# Nanobody substitutions against a carrier domain-containing protein

The target is a carrier domain-containing protein from Pseudomonadota.

Target sequence: MTEDEIRAAVLAALTGVAPDIEDETVDPATPFRDQFDFDSMDLLNFAIALHRSLGVEIPEIDYPKVASLEGCLGYLSGKLQDA

Starting nanobody, numbered sequentially along its chain: QVQLQESGGGLVQAGGSLRLSCAASGRPFIIIEMGWYRQAPGKEREFVATIDLMDTINYADSVKGRFTISRDNAKNTVYLQMNSLKPEDTAVYYCAAVVVPIVDDEVDPESLTDYWGQGTQVTVSS

Predicted complex (target, then binder):
């Protein structure tokens, strides 16, 4: 998958978990919790949504790595290359 | 079923240090948040420190700068390093965790459950 395709999947999953995000610009370097009303349950549901859409299983130890858009792109591009 | 096992409590002189540990077991699960609460005799249980799934850390004002919470994800263990201890820190310290089970390789967020340890006594003498 290209980076643009991964970004689209991440933004779709993010909007699915927190629909209000669609009205806002996502800063790639800022953790989701620092720019949105985004808690640990939202992160869990987000990781579940990514698994369903991309087939990437995210172990608990890696959840901090996917807590921002920039983190997601780096993490998922690495995992999808290994698939 | 998740089980929380505290260790590291004891008797210490004022100004001293202790390190509490809490290990979570009972597979498989995801820990949303873990932390420490304490209850002094005749008082309500009070929040001390937490660390969550995003590594966000919160402390009670009374312990900021003296206590440090940390987590070892490989061992499902949380630690509380308590420095500059005061007699006012004397209490039973409880580990608590908010947990979501994994059943048949699926995470079930609707089964979110709180677990508590049995507590460990910390006594700070002057």
């Amino acid at each position: 998958m290209t980076e643009d395709e991964i970004r689209a999947a991440v933004l779709a999953a993010l909007t699915g978990v927190a629909p209000d995000i669609e009205d806002e610009t996502v800063d790639p370097a800022t953790p989701f919790r620092d720019q949105f009303d985004f808690d640990s349950m939202d992160l869990l549901n987000f990781a579940i949504a990514l698994h369903r859409s991309l087939g990437v299983e995210i172990p608990e130890i890696d959840y901090p790595k996917v807590a921002s858009l920039e983190g997601c792109l780096g993490y998922l591009s690495g995992k999808l290359q290994d698939a | 079923q998740v089980q929380l096992q505290e260790s590291g409590g004891g008797l210490v002189q004022a100004g001293g240090s202790l390190r509490l540990s809490c290990a979570a077991s009972g597979r498989p699960f995801i820990i949303i948040e873990m932390g420490w609460y304490r209850q002094a005799p005749g008082k309500e249980r009070e929040f001390v420190a937490t660390i969550d799934l995003m590594d966000t850390i919160n402390y009670a004002d009374s312990v900021k700068g003296r206590f440090t919470i940390s987590r070892d994800n490989a061992k499902n263990t949380v630690y509380l390093q308590m420095n500059s201890l005061k007699p006012e820190d004397t209490a039973v310290y409880y580990c608590a965790a908010v947990v979501v089970p994994i059943v048949d390789d699926e995470v079930d967020p609707e089964s979110l459950t709180d677990y508590w340890g049995q507590g460990t006594q910390v006594t700070v003498s002057s």

All structures here are predicted, and each outcome comes from scoring the modelled interface rather than from measurement.

## F29V/I31N

How does F29V/I31N, in the binder's CDR1, compare with the starting design?

Prediction: F29V/I31N is superior by the score and becomes the running best. Binder Asn31 keeps isoleucine's backbone hydrogen bond to target Glu60 and adds a side-chain hydrogen bond and packing. Position 29 only grazes Glu60 either way. An amide suits a carboxylate, so I31N is the likelier contributor, though it is not tested alone.

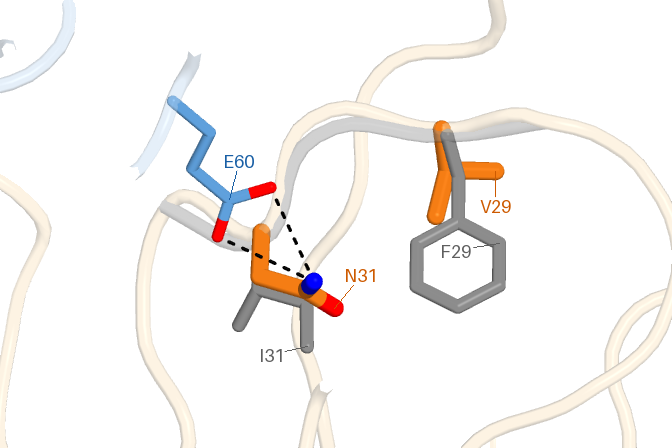
I31N and F29V beside target Glu60, with old side chains gray, new ones orange and target residues blue. In every panel, a dashed line is a polar contact in that particular model; some don't hold up in repeat predictions, and the text doesn't count them.

## N31D/M54W

What happens when N31D is paired with M54W in CDR2?

Prediction: N31D/M54W is far inferior by the score, and the binder cannot be placed reliably. In the running best, Asn31 hydrogen-bonds to target Glu60, while binder Met54 rests against target Arg33, Asp39 and Leu43. Aspartate may repel Glu60, and tryptophan may fit poorly.

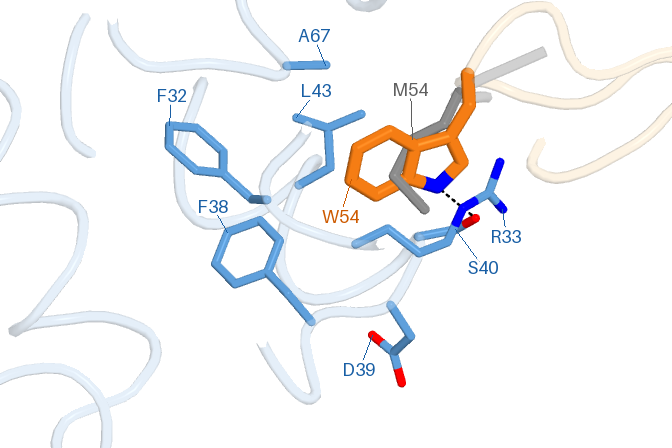
M54W among target residues including Arg33, Asp39 and Leu43.

## I32E/M54L/D55I

Does I32E/M54L/D55I help or hurt?

Prediction: By the score, this variant is far inferior, with no dependable binding arrangement. Binder Ile32 normally meets target Met41, and binder Asp55 meets target Pro64. A charge beside nonpolar Met41 could be costly, but its effect cannot be separated from those of the two CDR2 substitutions.

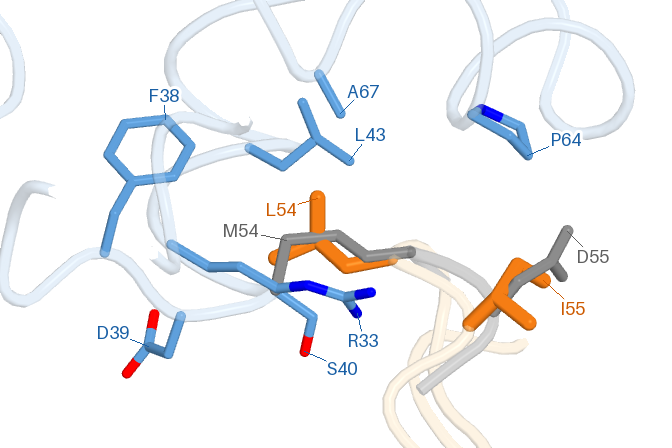
M54L and D55I near target Arg33, Leu43 and Pro64.

## N31L/M54F/T56V

How does the design respond to N31L/M54F/T56V?

Prediction: The result is far inferior by the score, and its geometry is uncertain. Leucine cannot reproduce binder Asn31's side-chain hydrogen bond to target Glu60, nor valine that of binder Thr56 to target Arg33. Those losses may matter, while phenylalanine's share is unknown.

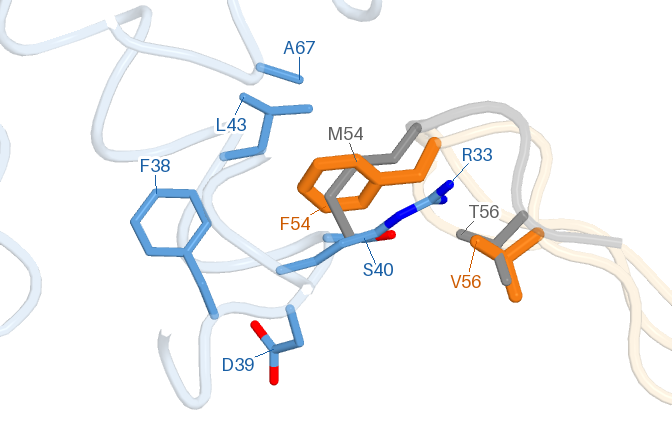
M54F and T56V with target Arg33, Phe38 and Leu43.

## V29F/N31I/E110G

What follows from restoring the original CDR1 with V29F/N31I and adding E110G in CDR3?

Prediction: V29F/N31I/E110G is inferior to the running best by the score and gives no trustworthy pose. Binder Glu110 has no consistent target partner, so losing the amide that bonds to target Glu60 is the simplest interpretation, in keeping with the first variant.

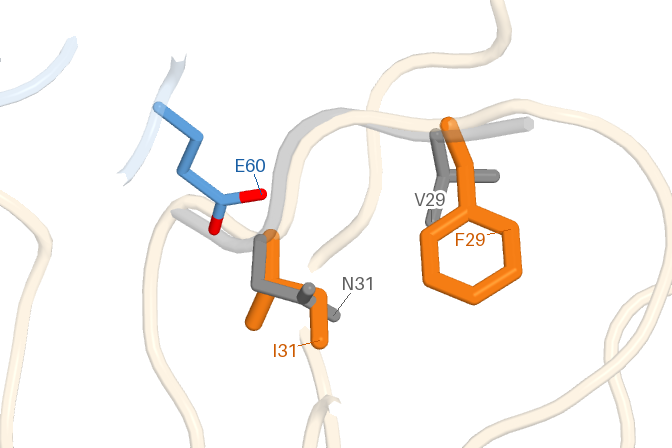
N31I and V29F next to target Glu60.

## I30L/L53F

How do two hydrophobic exchanges, I30L/L53F, fare?

Prediction: The pair proves far inferior by the score, leaving the binder's placement unresolved. Beforehand, binder Ile30 lies against target Leu44 and Glu60, and binder Leu53 against target Tyr63. Both replacements remain nonpolar, which suggests that shape matters at one or both sites.

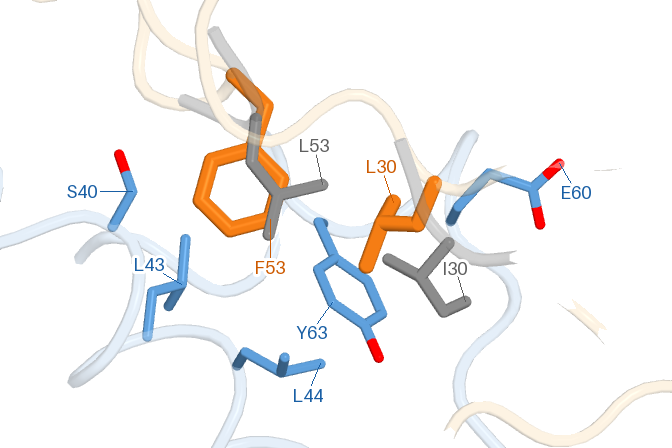
L53F and I30L with target Leu44, Glu60 and Tyr63.

## D52L/M54Y

What is the effect of D52L/M54Y in CDR2?

Prediction: D52L/M54Y is far inferior by the score, and no reliable complex emerges. Binder Asp52 hydrogen-bonds to target Ser40 in the running best, which leucine's side chain cannot do. Removing this polar group may be the problem, so the pair says little about tyrosine alone.

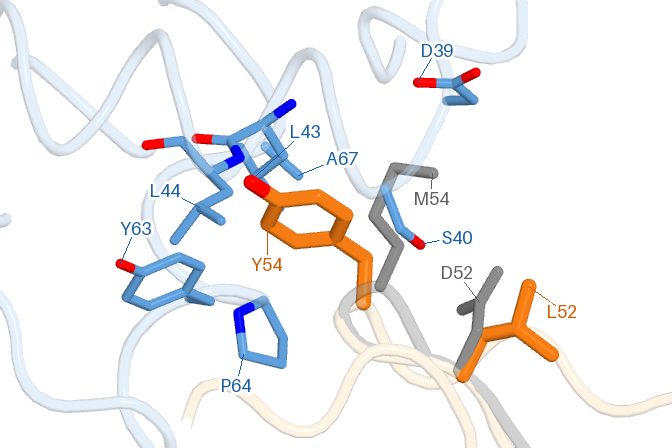
M54Y and D52L, overlaid on the earlier design's pose, near target Asp39, Ser40 and Leu43.

## I30R/N31I/V99A

Where does I30R/N31I/V99A stand against the running best?

Prediction: It is far inferior by the score, without a credible pose. Arginine might in principle pair with target Glu60, but it replaces binder Ile30, a nonpolar partner for target Leu44. N31I also removes the amide bonded to Glu60, and binder Val99 has no regular target contact. Any of the three could contribute.

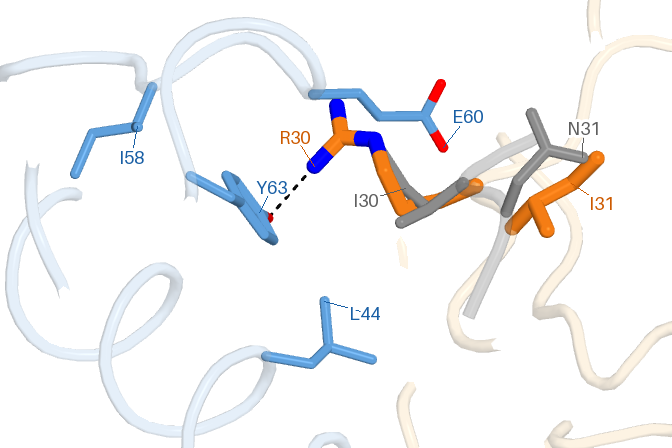
I30R and N31I beside target Leu44, Glu60 and Tyr63.

## M54Y/D105G

What does M54Y do in combination with D105G in CDR3?

Prediction: Superior by the score, M54Y/D105G joins F29V/I31N in the running best. Like methionine, binder Tyr54 lies against target Arg33 and Leu43. It trades contact with target Asp39 for Ala67 and adds hydrogen bonds to the backbone of target Arg33 and Phe38. Binder Gly105 just brushes target Glu57, where aspartate had no lasting contact.

Elsewhere, binder Asp52 loses its bond to target Ser40, and binder Pro109 leaves target Leu44. Tyrosine's combination of ring and hydroxyl plausibly outweighs these losses, although D105G may also help. In hindsight, D52L looks the likelier liability in D52L/M54Y.

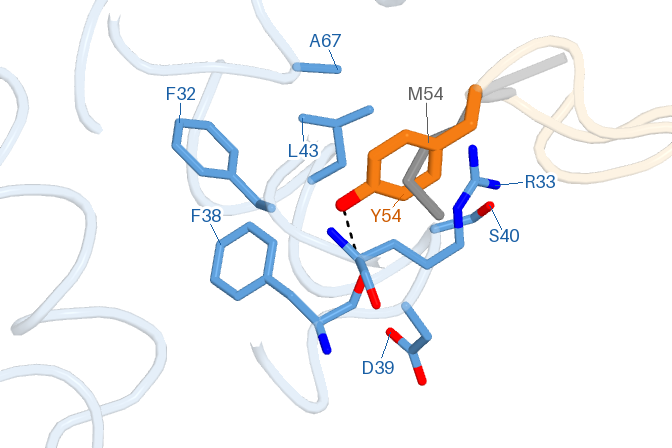
M54Y with target Arg33, Phe38, Leu43 and Ala67.

## I32V/M34T/D55A

How do three smaller side chains, I32V/M34T/D55A, affect the design?

Prediction: This variant is superior by the score, and all three substitutions are carried forward. Binder Val32 retains contact with target Met41 while exchanging target Leu44 for Ser40. Binder Ala55 only skims target Pro64, against which aspartate packed, and binder position 34 has no stable contact either way. Framework Lys75 loses its contacts with target Glu60 and Ile61. These changes do not clearly explain the gain.

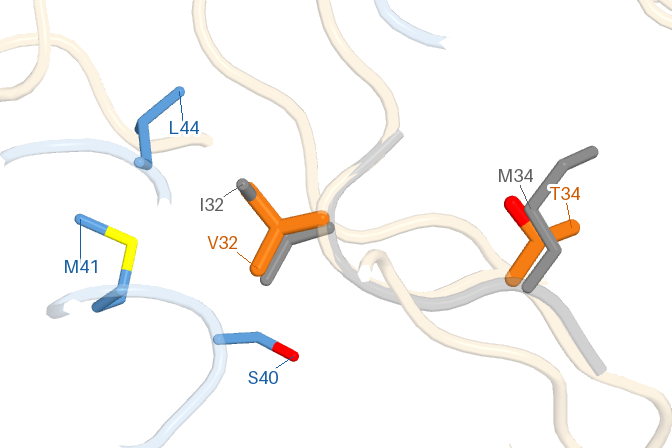
I32V and M34T with target Ser40, Met41 and Leu44.

## N58K/P101D/E110G

What comes of N58K/P101D/E110G, spanning CDR2 and CDR3?

Prediction: The combination is far inferior by the score. None of these positions consistently touches the target, before or after. Yet binder Asn31 loses its side-chain bond and packing with target Glu60, and binder Tyr54 loses its bond to the target's Arg33 backbone. Binder Leu53 and Pro109 gain contacts with target Glu60 and Asn45, respectively. The harm appears indirect, perhaps through altered loop shape.

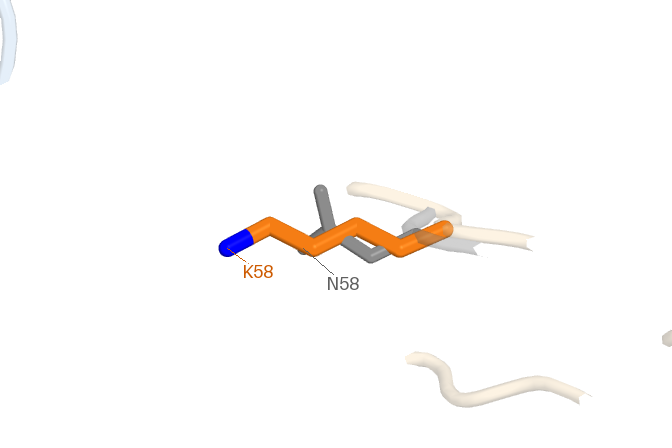
N58K, with no target residue near enough to draw.

## V99A/P101D/V107T

How does V99A/P101D/V107T, entirely within CDR3, compare?

Prediction: By the score it is far inferior, and its docking is unresolved. Of the original residues, only binder Val107 steadily touches the target, at Leu44 and Ile48. Threonine's hydroxyl may suit that nonpolar patch poorly, while the other substitutions may disturb the loop.

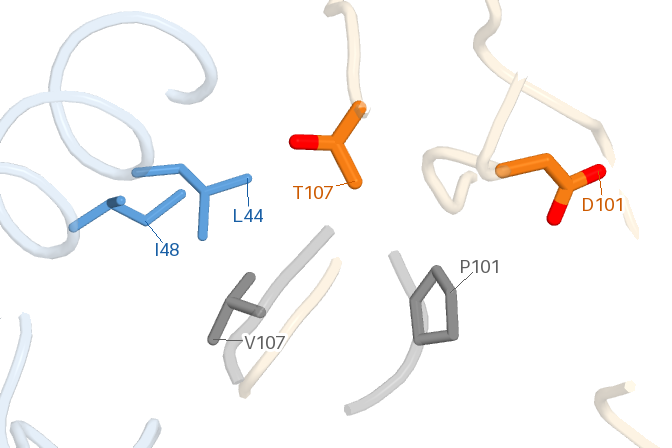
V107T and P101D, superimposed on the earlier design's pose, with target Leu44 and Ile48.

## V32K/V100E

What happens when V32K/V100E introduces two opposite charges?

Prediction: V32K/V100E comes out far inferior by the score, with no convincing placement. In the running best, Val32 contacts target Ser40 and Met41, and binder Val100 contacts target Leu44. This largely hydrophobic surface offers neither charge a salt bridge, so burying them is probably costly.

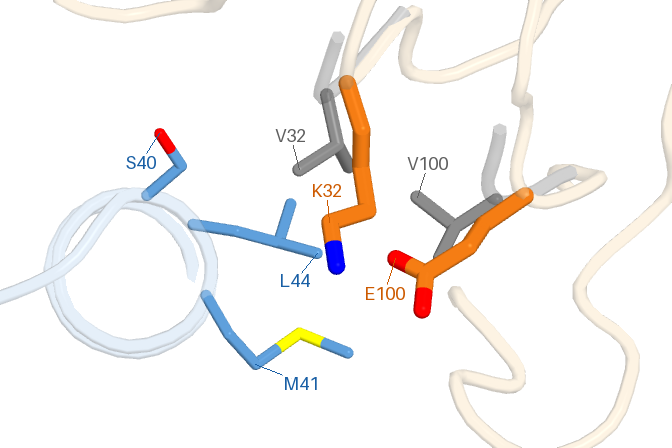
V32K and V100E near target Ser40, Met41 and Leu44.

## V99A/V103I

What effect does V99A/V103I have?

Prediction: This pair is far inferior by the score and lacks a dependable pose. Neither binder valine has a persistent target partner, so the contacts do not explain the result. One or both may support CDR3's conformation.

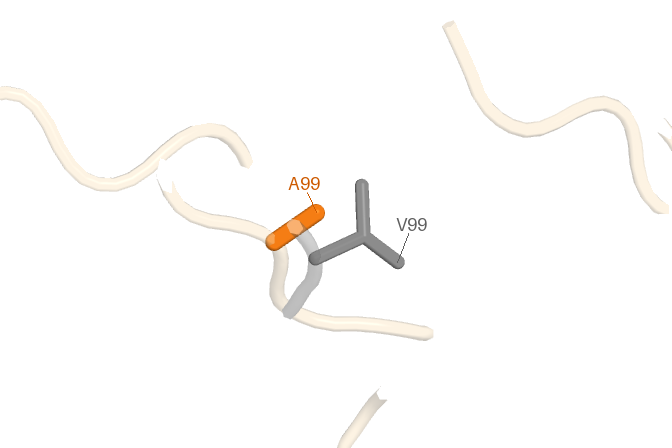
V99A, placed on the earlier design's pose, with no target residue close enough to show.

## V98N/V107T

How does the design fare with the polar substitutions V98N/V107T?

Prediction: V98N/V107T is inferior by the score. Binder Thr107 keeps valine's contact with target Ile48 but loses target Leu44, while binder Pro109 gains target Asn45. Binder position 98 makes no steady contact in either form. Reduced hydrophobic coverage is a reasonable explanation, though V98N could act indirectly.

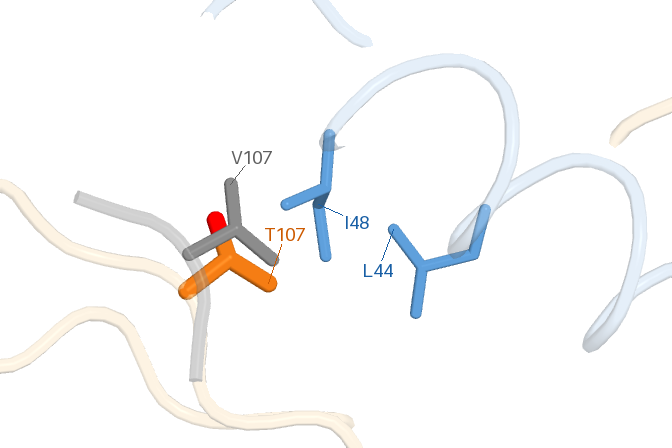
V107T beside target Leu44 and Ile48.

## D52Y/L53F/P109Y

What results from adding three aromatic rings with D52Y/L53F/P109Y?

Prediction: The variant is far inferior by the score and cannot be positioned with confidence. In the running best, Asp52 now forms a salt bridge with target Arg33. Binder Leu53 meets target Ser40, Leu44 and Tyr63, and binder Pro109 meets target Ile48. D52Y removes the bridging charge, and the rings may crowd these sites.

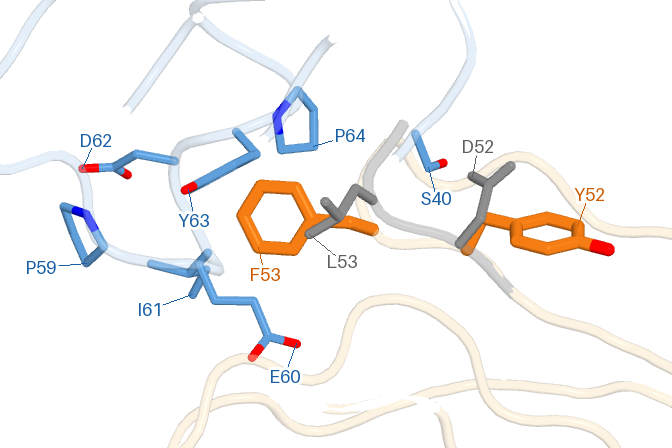
L53F and D52Y, overlaid on the earlier design's pose, with target Ser40, Glu60 and Tyr63.

## V99A/P101D

How does V99A/P101D fare without an accompanying substitution?

Prediction: V99A/P101D is far inferior by the score. Neither position holds a target contact before or after, but binder Val32 loses target Ser40 and Met41, and binder Tyr54 loses its bond to the target's Arg33 backbone. Binder Ile102 gains packing with target Ile48, and binder Gly105 gains a backbone hydrogen bond to target Arg52. A reshaped CDR3 may be shifting the other loops.

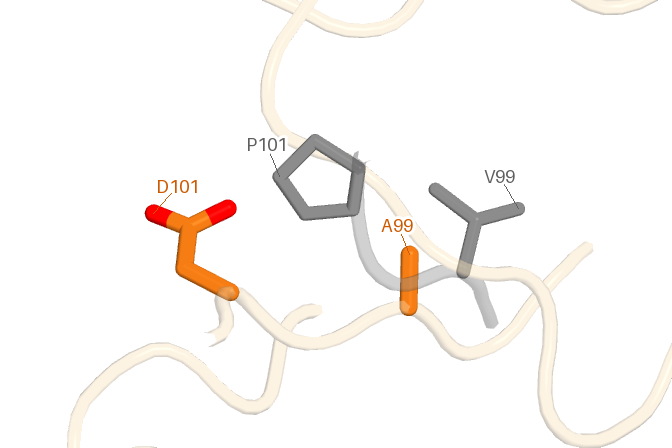
V99A and P101D, with no target residue within drawing range.

## What the predictions favor

The overall best design carries F29V/I31N/I32V/M34T/M54Y/D55A/D105G. It is far superior to the start by the score, and its interface is predicted with moderate confidence.

Final sequence: QVQLQESGGGLVQAGGSLRLSCAASGRPVINVETGWYRQAPGKEREFVATIDLYATINYADSVKGRFTISRDNAKNTVYLQMNSLKPEDTAVYYCAAVVVPIVDGEVDPESLTDYWGQGTQVTVSS

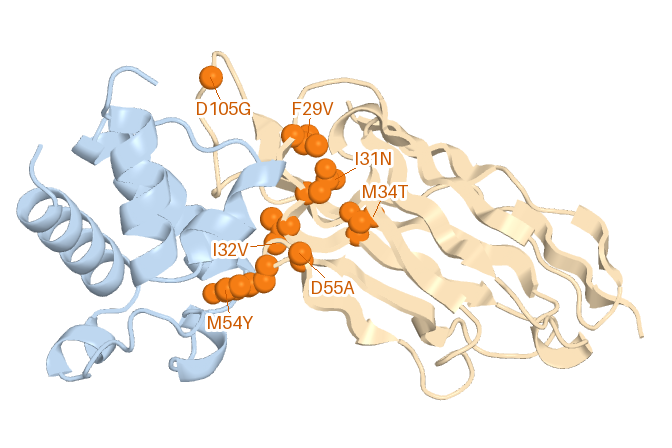
The final complex, with the target pale blue, the binder pale orange and side chains that differ from the start as orange spheres.

Because every variant combines substitutions, preferences at individual positions are inferences. At the target's polar sites, the predictions favor matched partners. Target Glu60 takes hydrogen bonds from binder Asn31 and a salt bridge from framework Arg71, while framework Asn73 rests against target Ile61. Target Arg33 pairs with the binder's acidic Asp52. Binder Tyr54 offers a ring to target Leu43 and Ala67 and a hydroxyl to the backbone of target Arg33 and Phe38.

Over target Met41, Leu44, Ile48 and Tyr63, the predictions favor aliphatic side chains: binder Ile30, Val32, Leu53, Val100, Val107, Pro109 and Leu112.

They disfavor variants that put charge at binder positions 30, 32 or 100, replace Asn31 or Asp52, or introduce Phe53 or Thr107. They also favor keeping binder Val99 and Pro101, which lack steady target contacts but may hold CDR3 in the shape this interface needs.